The starting design was a helical minibinder of 67 residues, modelled against dihydrodipicolinate reductase from Alphaproteobacteria.

Target sequence: MAYGAATVSLLAACLFATGPFSASAAAADPMAPKDIQATFFDGRSFTATTPSGVSFRIVFEADGTVRREPTTAKAGAKGEGTWTLGPDGFCTTWKGAKANCFTVTKAGPNAWSVMKGPELKATWTK

Starting design: NKEVDDALNDLNEELFEALAIVYYLMEEFKGDKEIYRILKRMKRIIKELRREVKRIQRIHDEIERRS

Predicted complex (target, then binder):
């Protein structure tokens, strides 16, 4: 029995400007909504992993539909819903639920952080 | 209230994650009838909880629309 405990390490860099040669720590800027769409909302599947370590295969279709299913069991909790672009990112509305909106920040070569304000909600990997 | 809306969304997502975990455990314990039966009950309970969270969300939405 392997239930993965994924530890999500967020690197918080606190830098203070200390003069004319100051460098800001570059937390990656949130992706523009059109870039999120172009990268992820093309009907190809990718993995979304929650901070608790639960992984889903997720598919965003260009027609505004989205679905997810766990990668940890053959049969499982499946989700279906819709997506829209928002001013700062994207929103999903799972069937029977309210819209929930997020930003996306690149976290590595094949990793992106899905954020709700300062809170990490998922890591997307391709 | 945005904080309440966020909390209800988070609760619904946590229950969905719990449901995914229970399905995973059902696969792991397929050969143990006693444990499998308990897990099936847990699955039904989690599904009931998710329905109640969604009911709260609908009621809360109705209250917000009237204000």

Nothing here was measured in an experiment: all structures and binding effects were predicted by computation.

The binder's first helix supplied most of the interface. Its Phe16, Ala20 and Ile21 covered a hydrophobic patch formed by target Val54, Phe56 and Pro70, while its acidic side chains paired with target Arg68, Lys98, Lys116 and Lys121. The second helix rested against the target loop from Lys95 to Lys98. Each new design was made by mutating the template, meaning the best binder up to that point.

## Design 1: position 16

Mutating phenylalanine 16 to aspartate was predicted to diminish binding. The ring had lain against target Phe56, Arg68 and the stretch from Ala77 to Gly79, and the mutant could not be placed reliably. Burying a carboxylate means stripping away its water, probably a poor exchange for hydrophobic packing.

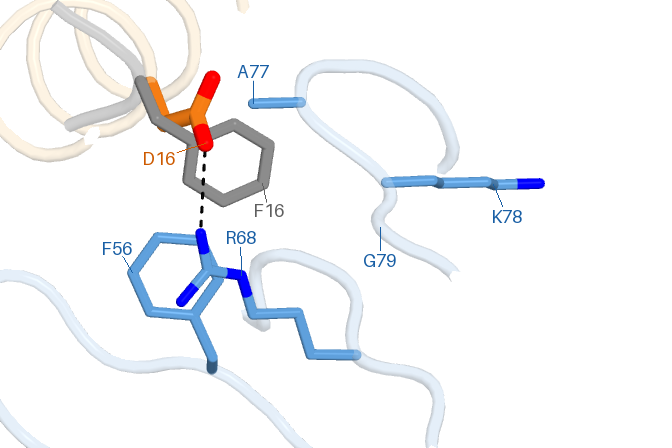
Phenylalanine 16 (gray) to aspartate (orange), with target Phe56, Arg68, Ala77, Lys78 and Gly79 in blue. Here and below, any dashes link polar atoms that lie close in one sampled model; only those that persist from model to model count as bonds in the text.

## Design 2: positions 17 and 23

Glutamate 17 to aspartate, together with tyrosine 23 to lysine, gave a predicted loss. Glu17 had hydrogen-bonded to target Thr50 and Ser52, and Tyr23 had covered the target loop from Ala75 to Ala77. No dependable binding mode emerged. A shorter acid, a missing ring or both may have been responsible.

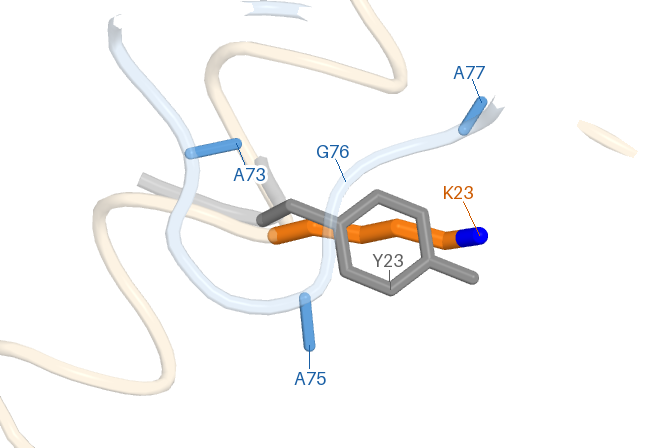
Tyrosine 23 to lysine, beside target Ala73, Ala75, Gly76 and Ala77.

## Design 3: position 57

Glutamine 57 to threonine was predicted to boost binding. On the second helix, glutamine had touched target Lys98, whereas threonine also met Ala97. Elsewhere, binder Asp5 gained packing against target Lys98, binder Asn9 a hydrogen bond to its backbone, and binder Glu64 a salt bridge to it. The compact side chain may have let both helices settle around this loop. This design became the template.

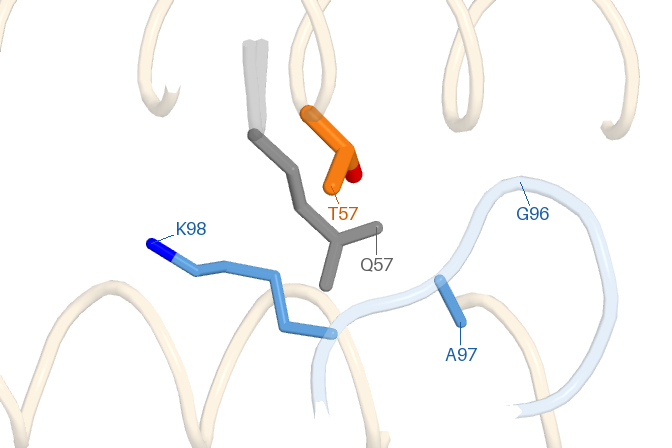
Glutamine 57 to threonine, with target Gly96, Ala97 and Lys98.

## Design 4: positions 17, 27 and 61

A large predicted loss followed from glutamate 17 to histidine, glutamate 27 to tryptophan and aspartate 61 to histidine. His17 touched target Thr50, Val54 and Phe56 but lacked the glutamate's hydrogen bonds. Trp27 gave up the contact with target Lys74, and His61 leaned on target Lys98 without the former salt bridge. Removing several acids from a basic partner was plausibly costly, though their shares could not be separated.

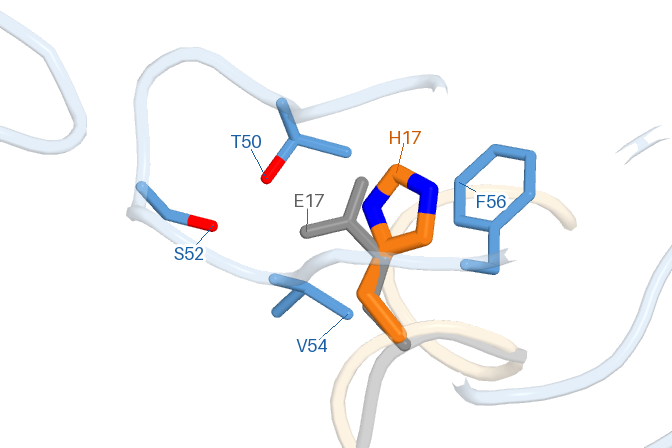
Glutamate 17 to histidine, among target Thr50, Ser52, Val54 and Phe56.

## Design 5: positions 6, 19 and 24

Combining aspartate 6 to leucine, leucine 19 to isoleucine and tyrosine 24 to phenylalanine was predicted to diminish binding sharply. Leu6 lost the salt bridge to target Lys116, and Ile19 only grazed target Ala77, where leucine had packed. Phe24 stayed against target Thr72. Binder Tyr23 and Glu64 also let go of target Ala75 and Lys98, respectively, so scattered losses may have added up.

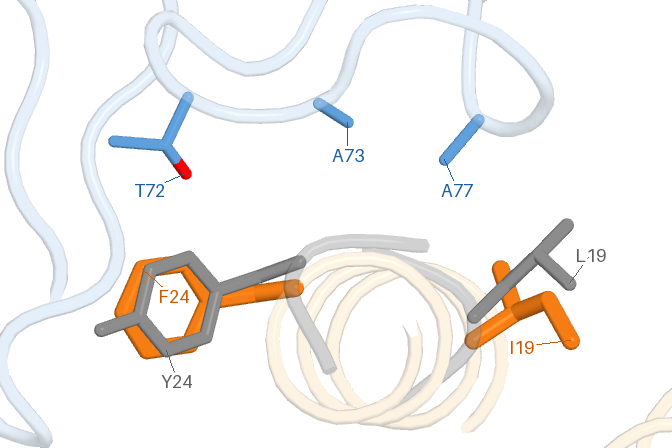
Tyrosine 24 to phenylalanine and leucine 19 to isoleucine, near target Thr72, Ala73 and Ala77.

## Design 6: position 16

Phenylalanine 16 to glutamate produced a predicted loss. The glutamate merely brushed target Phe56, Arg68 and Ala77, and binder Ala20 came away from target Phe56. No salt bridge formed despite the nearby arginine, which suggested, as aspartate had, that this site preferred a nonpolar group.

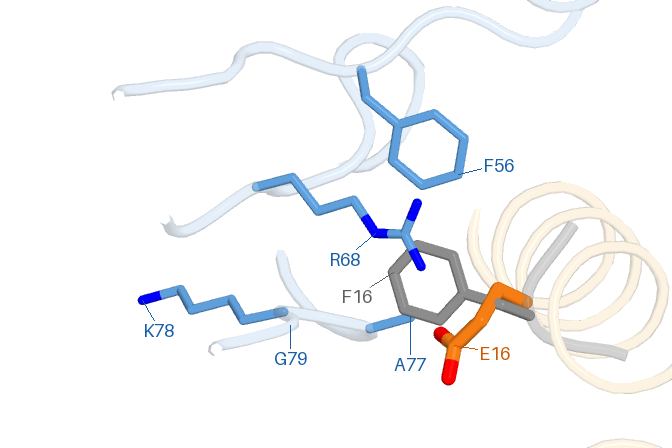
Phenylalanine 16 to glutamate, facing target Phe56, Arg68 and Ala77 through Gly79.

## Design 7: positions 13, 16 and 17

Glutamate 13 to glutamine, phenylalanine 16 to valine and glutamate 17 to aspartate were together predicted to diminish binding greatly. The original residues had supplied, in turn, a salt bridge to target Arg68, packing around target Phe56 and hydrogen bonds to target Thr50 and Ser52. The mutant's placement was too uncertain to interpret, and no single mutation could be blamed.

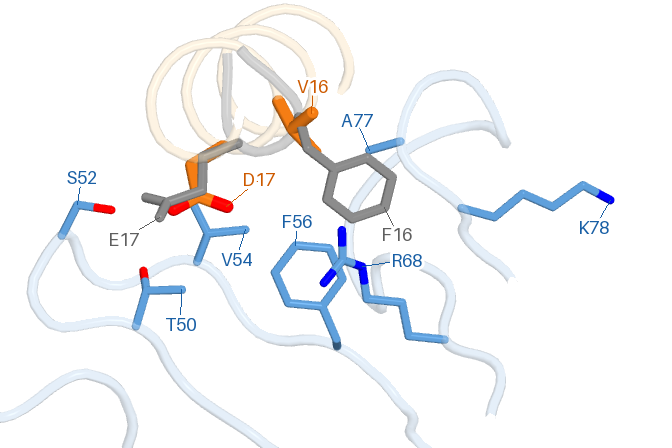
Phenylalanine 16 to valine and glutamate 17 to aspartate, with target residues including Thr50, Ser52, Phe56 and Arg68.

## Design 8: position 10

Aspartate 10 to glycine left predicted binding essentially unchanged. The salt bridge to target Lys121 disappeared with nothing in its place. Ion pairs can contribute little when water competes for both partners, as may have happened here. The template kept Asp10.

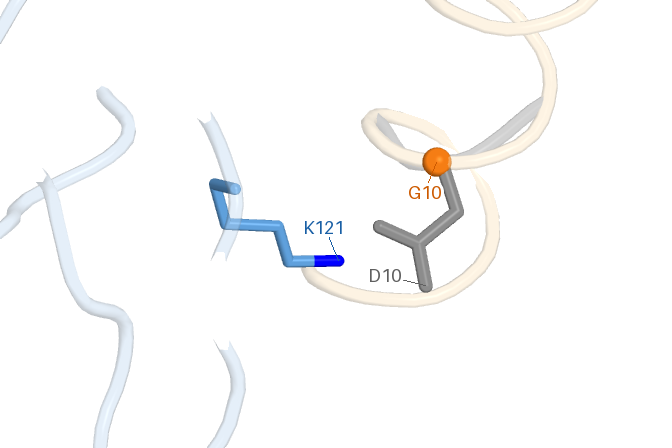
Aspartate 10 to glycine, opposite target Lys121.

## Design 9: position 9

Changing asparagine 9 to glutamate brought a predicted loss. Glutamate still touched target Asn100 and gained a salt bridge to target Lys116, but it forfeited the hydrogen bonds to the backbone of target Lys98 and Ala99. An amide can donate hydrogen bonds and a carboxylate cannot, and those bonds apparently outweighed the new ion pair.

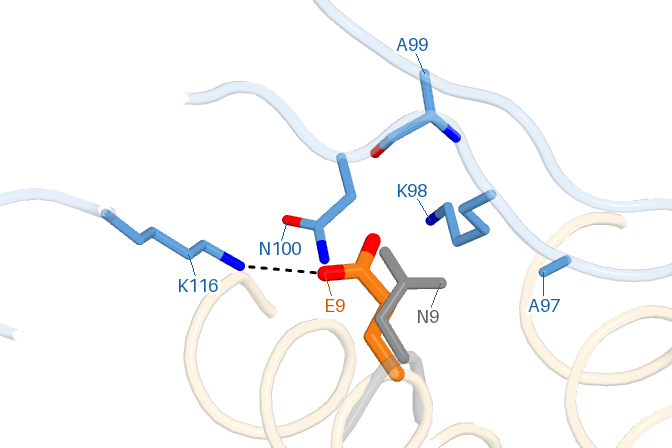
Asparagine 9 to glutamate, beside target Ala97 through Asn100 and Lys116.

## Design 10: positions 9 and 17

With asparagine 9 to glutamine and glutamate 17 to lysine, the predicted loss was large. Both original residues had made hydrogen bonds, Asn9 to the target's loop backbone and Glu17 to target Thr50 and Ser52. The mutant found no convincing position. Extra length at one site or reversed charge at the other could have disrupted these bonds.

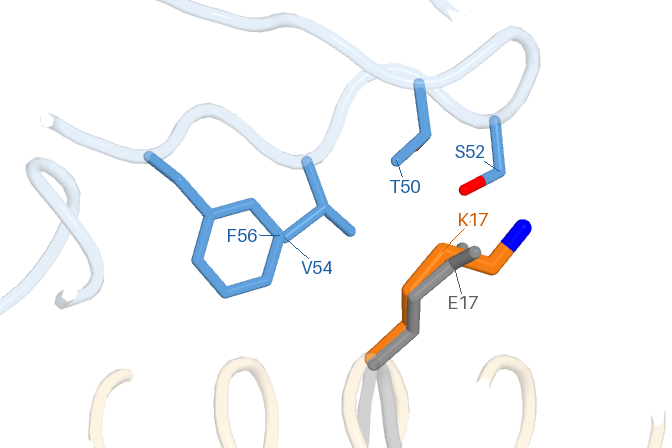
Glutamate 17 to lysine, overlaid on the template's pose, with target Thr50, Ser52, Val54 and Phe56.

## Design 11: positions 20 and 57

Alanine 20 to phenylalanine, paired with threonine 57 to methionine, was predicted to diminish binding substantially. Phe20 added target Val54 and Ala77 to alanine's partners, Phe56 and Pro70, while Met57 kept threonine's contacts. However, binder Asn9 lost its hydrogen bond to target Lys98, binder Tyr23 left target Ala75, and binder Arg50 approached the similarly charged target Arg68. The added bulk may have shifted the binder.

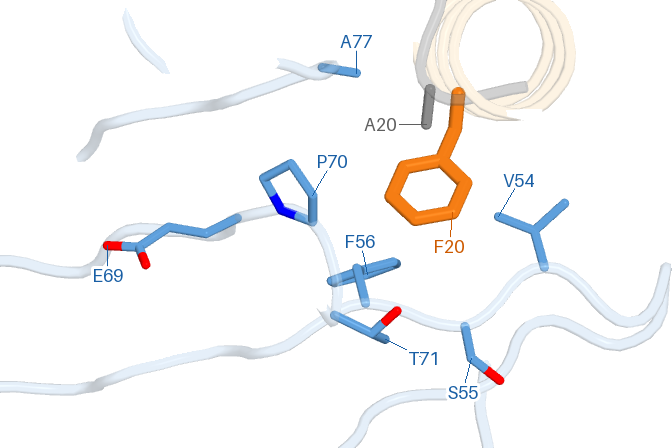
Alanine 20 to phenylalanine, with target residues including Val54, Phe56, Pro70 and Ala77.

## Design 12: position 54

Lysine 54 to arginine made no appreciable difference to predicted binding. Both long, positive side chains rested on target Gly96, consistent with a conservative exchange. The mutation was not kept.

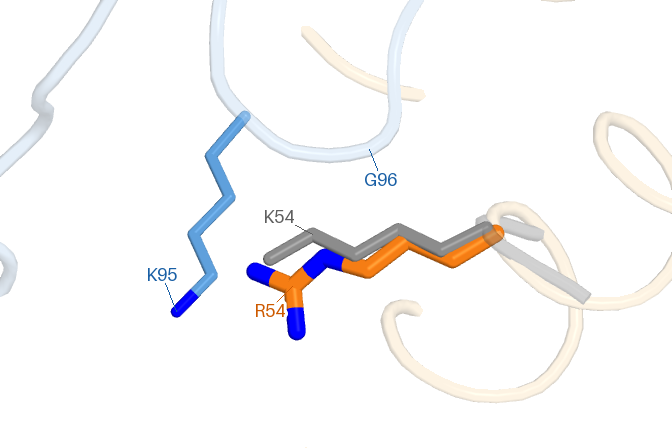
Lysine 54 to arginine, next to target Lys95 and Gly96.

## Design 13: position 27

Glutamate 27 to proline was predicted to diminish binding. Packing against target Lys74 and a hydrogen bond to its backbone vanished, as did the contact between binder Tyr23 and target Ala75. Proline lacks a backbone amide hydrogen and may have distorted the end of the first helix.

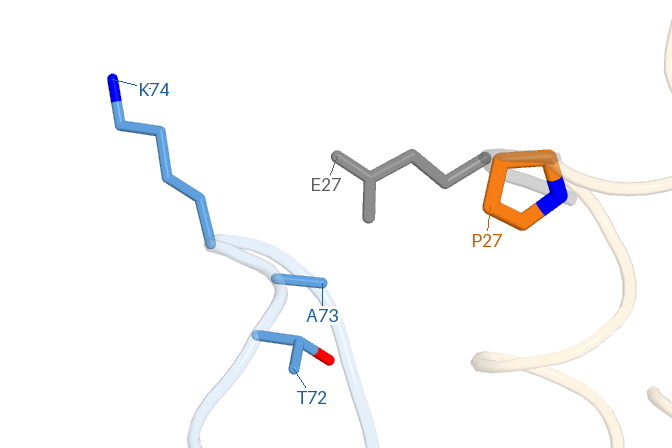
Glutamate 27 to proline, near target Thr72, Ala73 and Lys74.

## Design 14: positions 2 and 16

After lysine 2 to phenylalanine and phenylalanine 16 to leucine, predicted binding stayed about level. Phe2 made no lasting contact but removed a positive charge near target Lys116. Leu16 retained target Phe56, Arg68 and Ala77 while losing Lys78 and Gly79. A smaller hydrophobic residue seemed tolerable, although opposing effects might have cancelled. Neither mutation was carried forward.

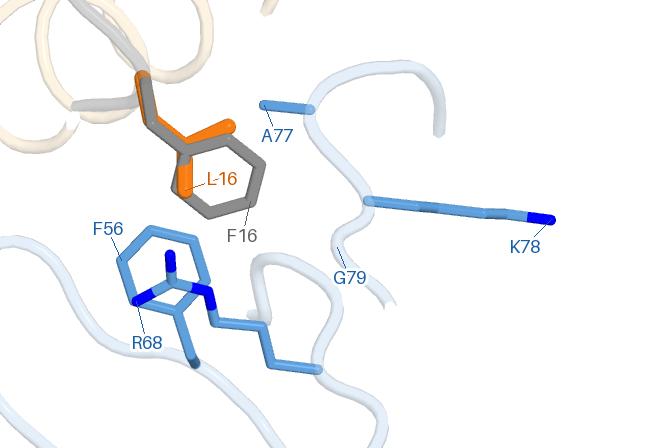
Phenylalanine 16 to leucine, with target Phe56, Arg68 and Ala77 through Gly79.

## Design 15: positions 12 and 20

Asparagine 12 to histidine and alanine 20 to valine yielded a predicted gain. His12 settled against target Ala97, which asparagine had only skimmed. Val20 kept target Pro70 and exchanged Phe56 for Val54 and Thr72, while binder Asn9 gained packing against target Lys98. Modest enlargement at either position may have filled spare room. The double mutant became the template.

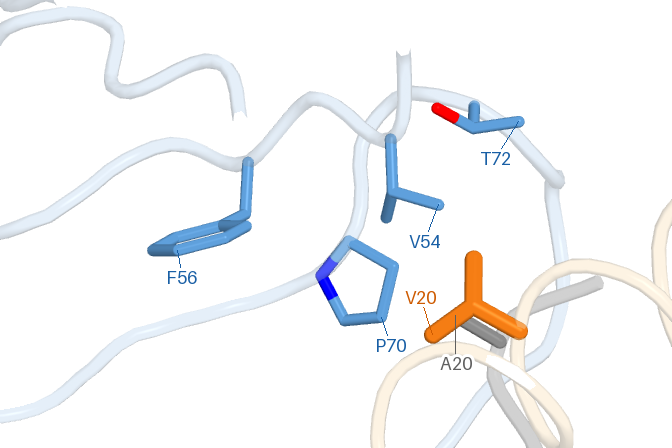
Alanine 20 to valine, among target Val54, Phe56, Pro70 and Thr72.

## Design 16: positions 16, 54 and 61

Phenylalanine 16 to valine, lysine 54 to alanine and aspartate 61 to serine were jointly predicted to boost binding. Of the ring's partners, Val16 kept only target Phe56. Ala54 still touched target Gly96, and Ser61 lost the salt bridge to target Lys98. These sparser contacts did not explain the gain. Unlike in design 7, Val16 was accompanied by binder Glu13, Glu17 and Val20, so context may have mattered. All three mutations entered the template.

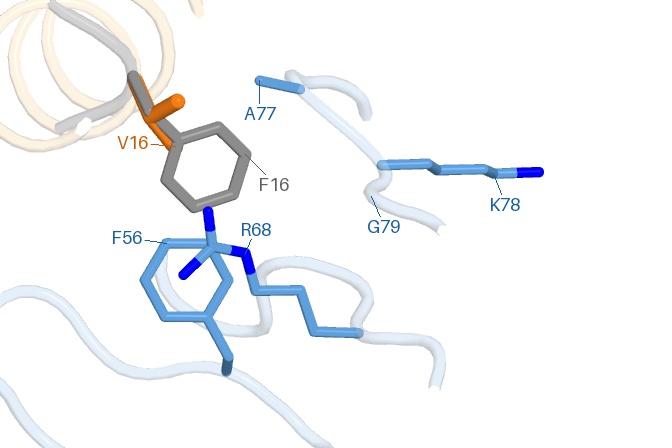
Phenylalanine 16 to valine, beside target Phe56, Arg68 and Ala77 through Gly79.

## Design 17: positions 17, 27 and 54

Glutamate 17 to leucine, glutamate 27 to aspartate and alanine 54 to valine led to a predicted loss. Leu17 reached target Phe56 but could not hydrogen-bond to Thr50 and Ser52. Asp27 gained a salt bridge to target Lys74, and binder Val54 remained on target Gly96. Binder Ser61 gained a hydrogen bond to target Lys98, but binder His12 and Thr57 both parted from target Ala97. The new interactions apparently failed to repay those lost, and the template was retained.

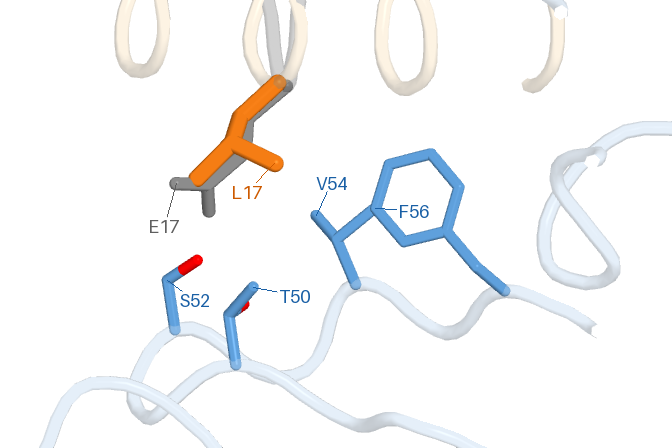
Glutamate 17 to leucine, facing target Thr50, Ser52, Val54 and Phe56.

## The resulting binder

Design 16 was the best overall, with a large predicted gain over the start and a confidently modelled interface. It carried His12, Val16, Val20, Ala54, Thr57 and Ser61.

Final design: NKEVDDALNDLHEELVEALVIVYYLMEEFKGDKEIYRILKRMKRIIKELRREVARITRIHSEIERRS

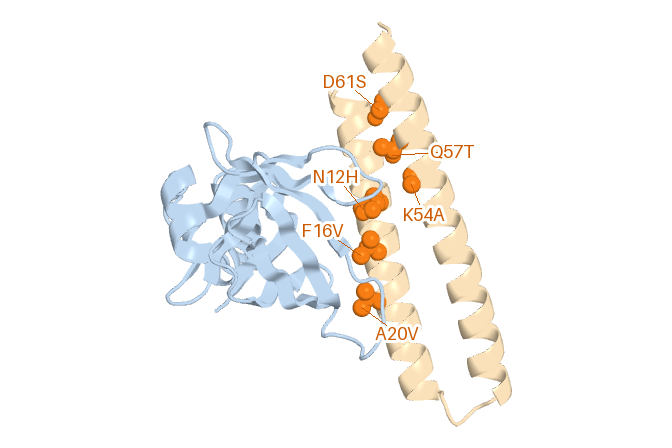
The whole final complex, with the target in pale blue, the binder in pale orange and the side chains that differ from the start as orange spheres.

The predictions favored a binder that covered the target's Val54, Phe56 and Pro70 patch with moderately sized hydrophobic side chains. Binder position 16 accepted phenylalanine, leucine or valine in suitable company, but neither acid. At position 20, valine was part of a predicted gain and phenylalanine part of a large predicted loss. Binder Leu19 and Tyr23 extended this surface onto the neighbouring target loop.

Around the patch, the predictions favored precise polar contacts: binder Asn9 to the backbone of target Lys98 and Ala99, and binder Glu17 to target Thr50 and Ser52. Every design that replaced Glu17 fared worse, although none changed it alone. The salt bridges from binder Asp6 and Glu13 to target Lys116 and Arg68 also stayed, whereas those from binder Asp10 and Asp61 appeared dispensable.

On the second helix, a compact threonine at position 57, against target Ala97 and Lys98, gave the only predicted gain traceable to one mutation. The predictions argued against acids at positions 9 and 16, against proline at position 27, and against adding bulk or salt bridges at the expense of established hydrogen bonds.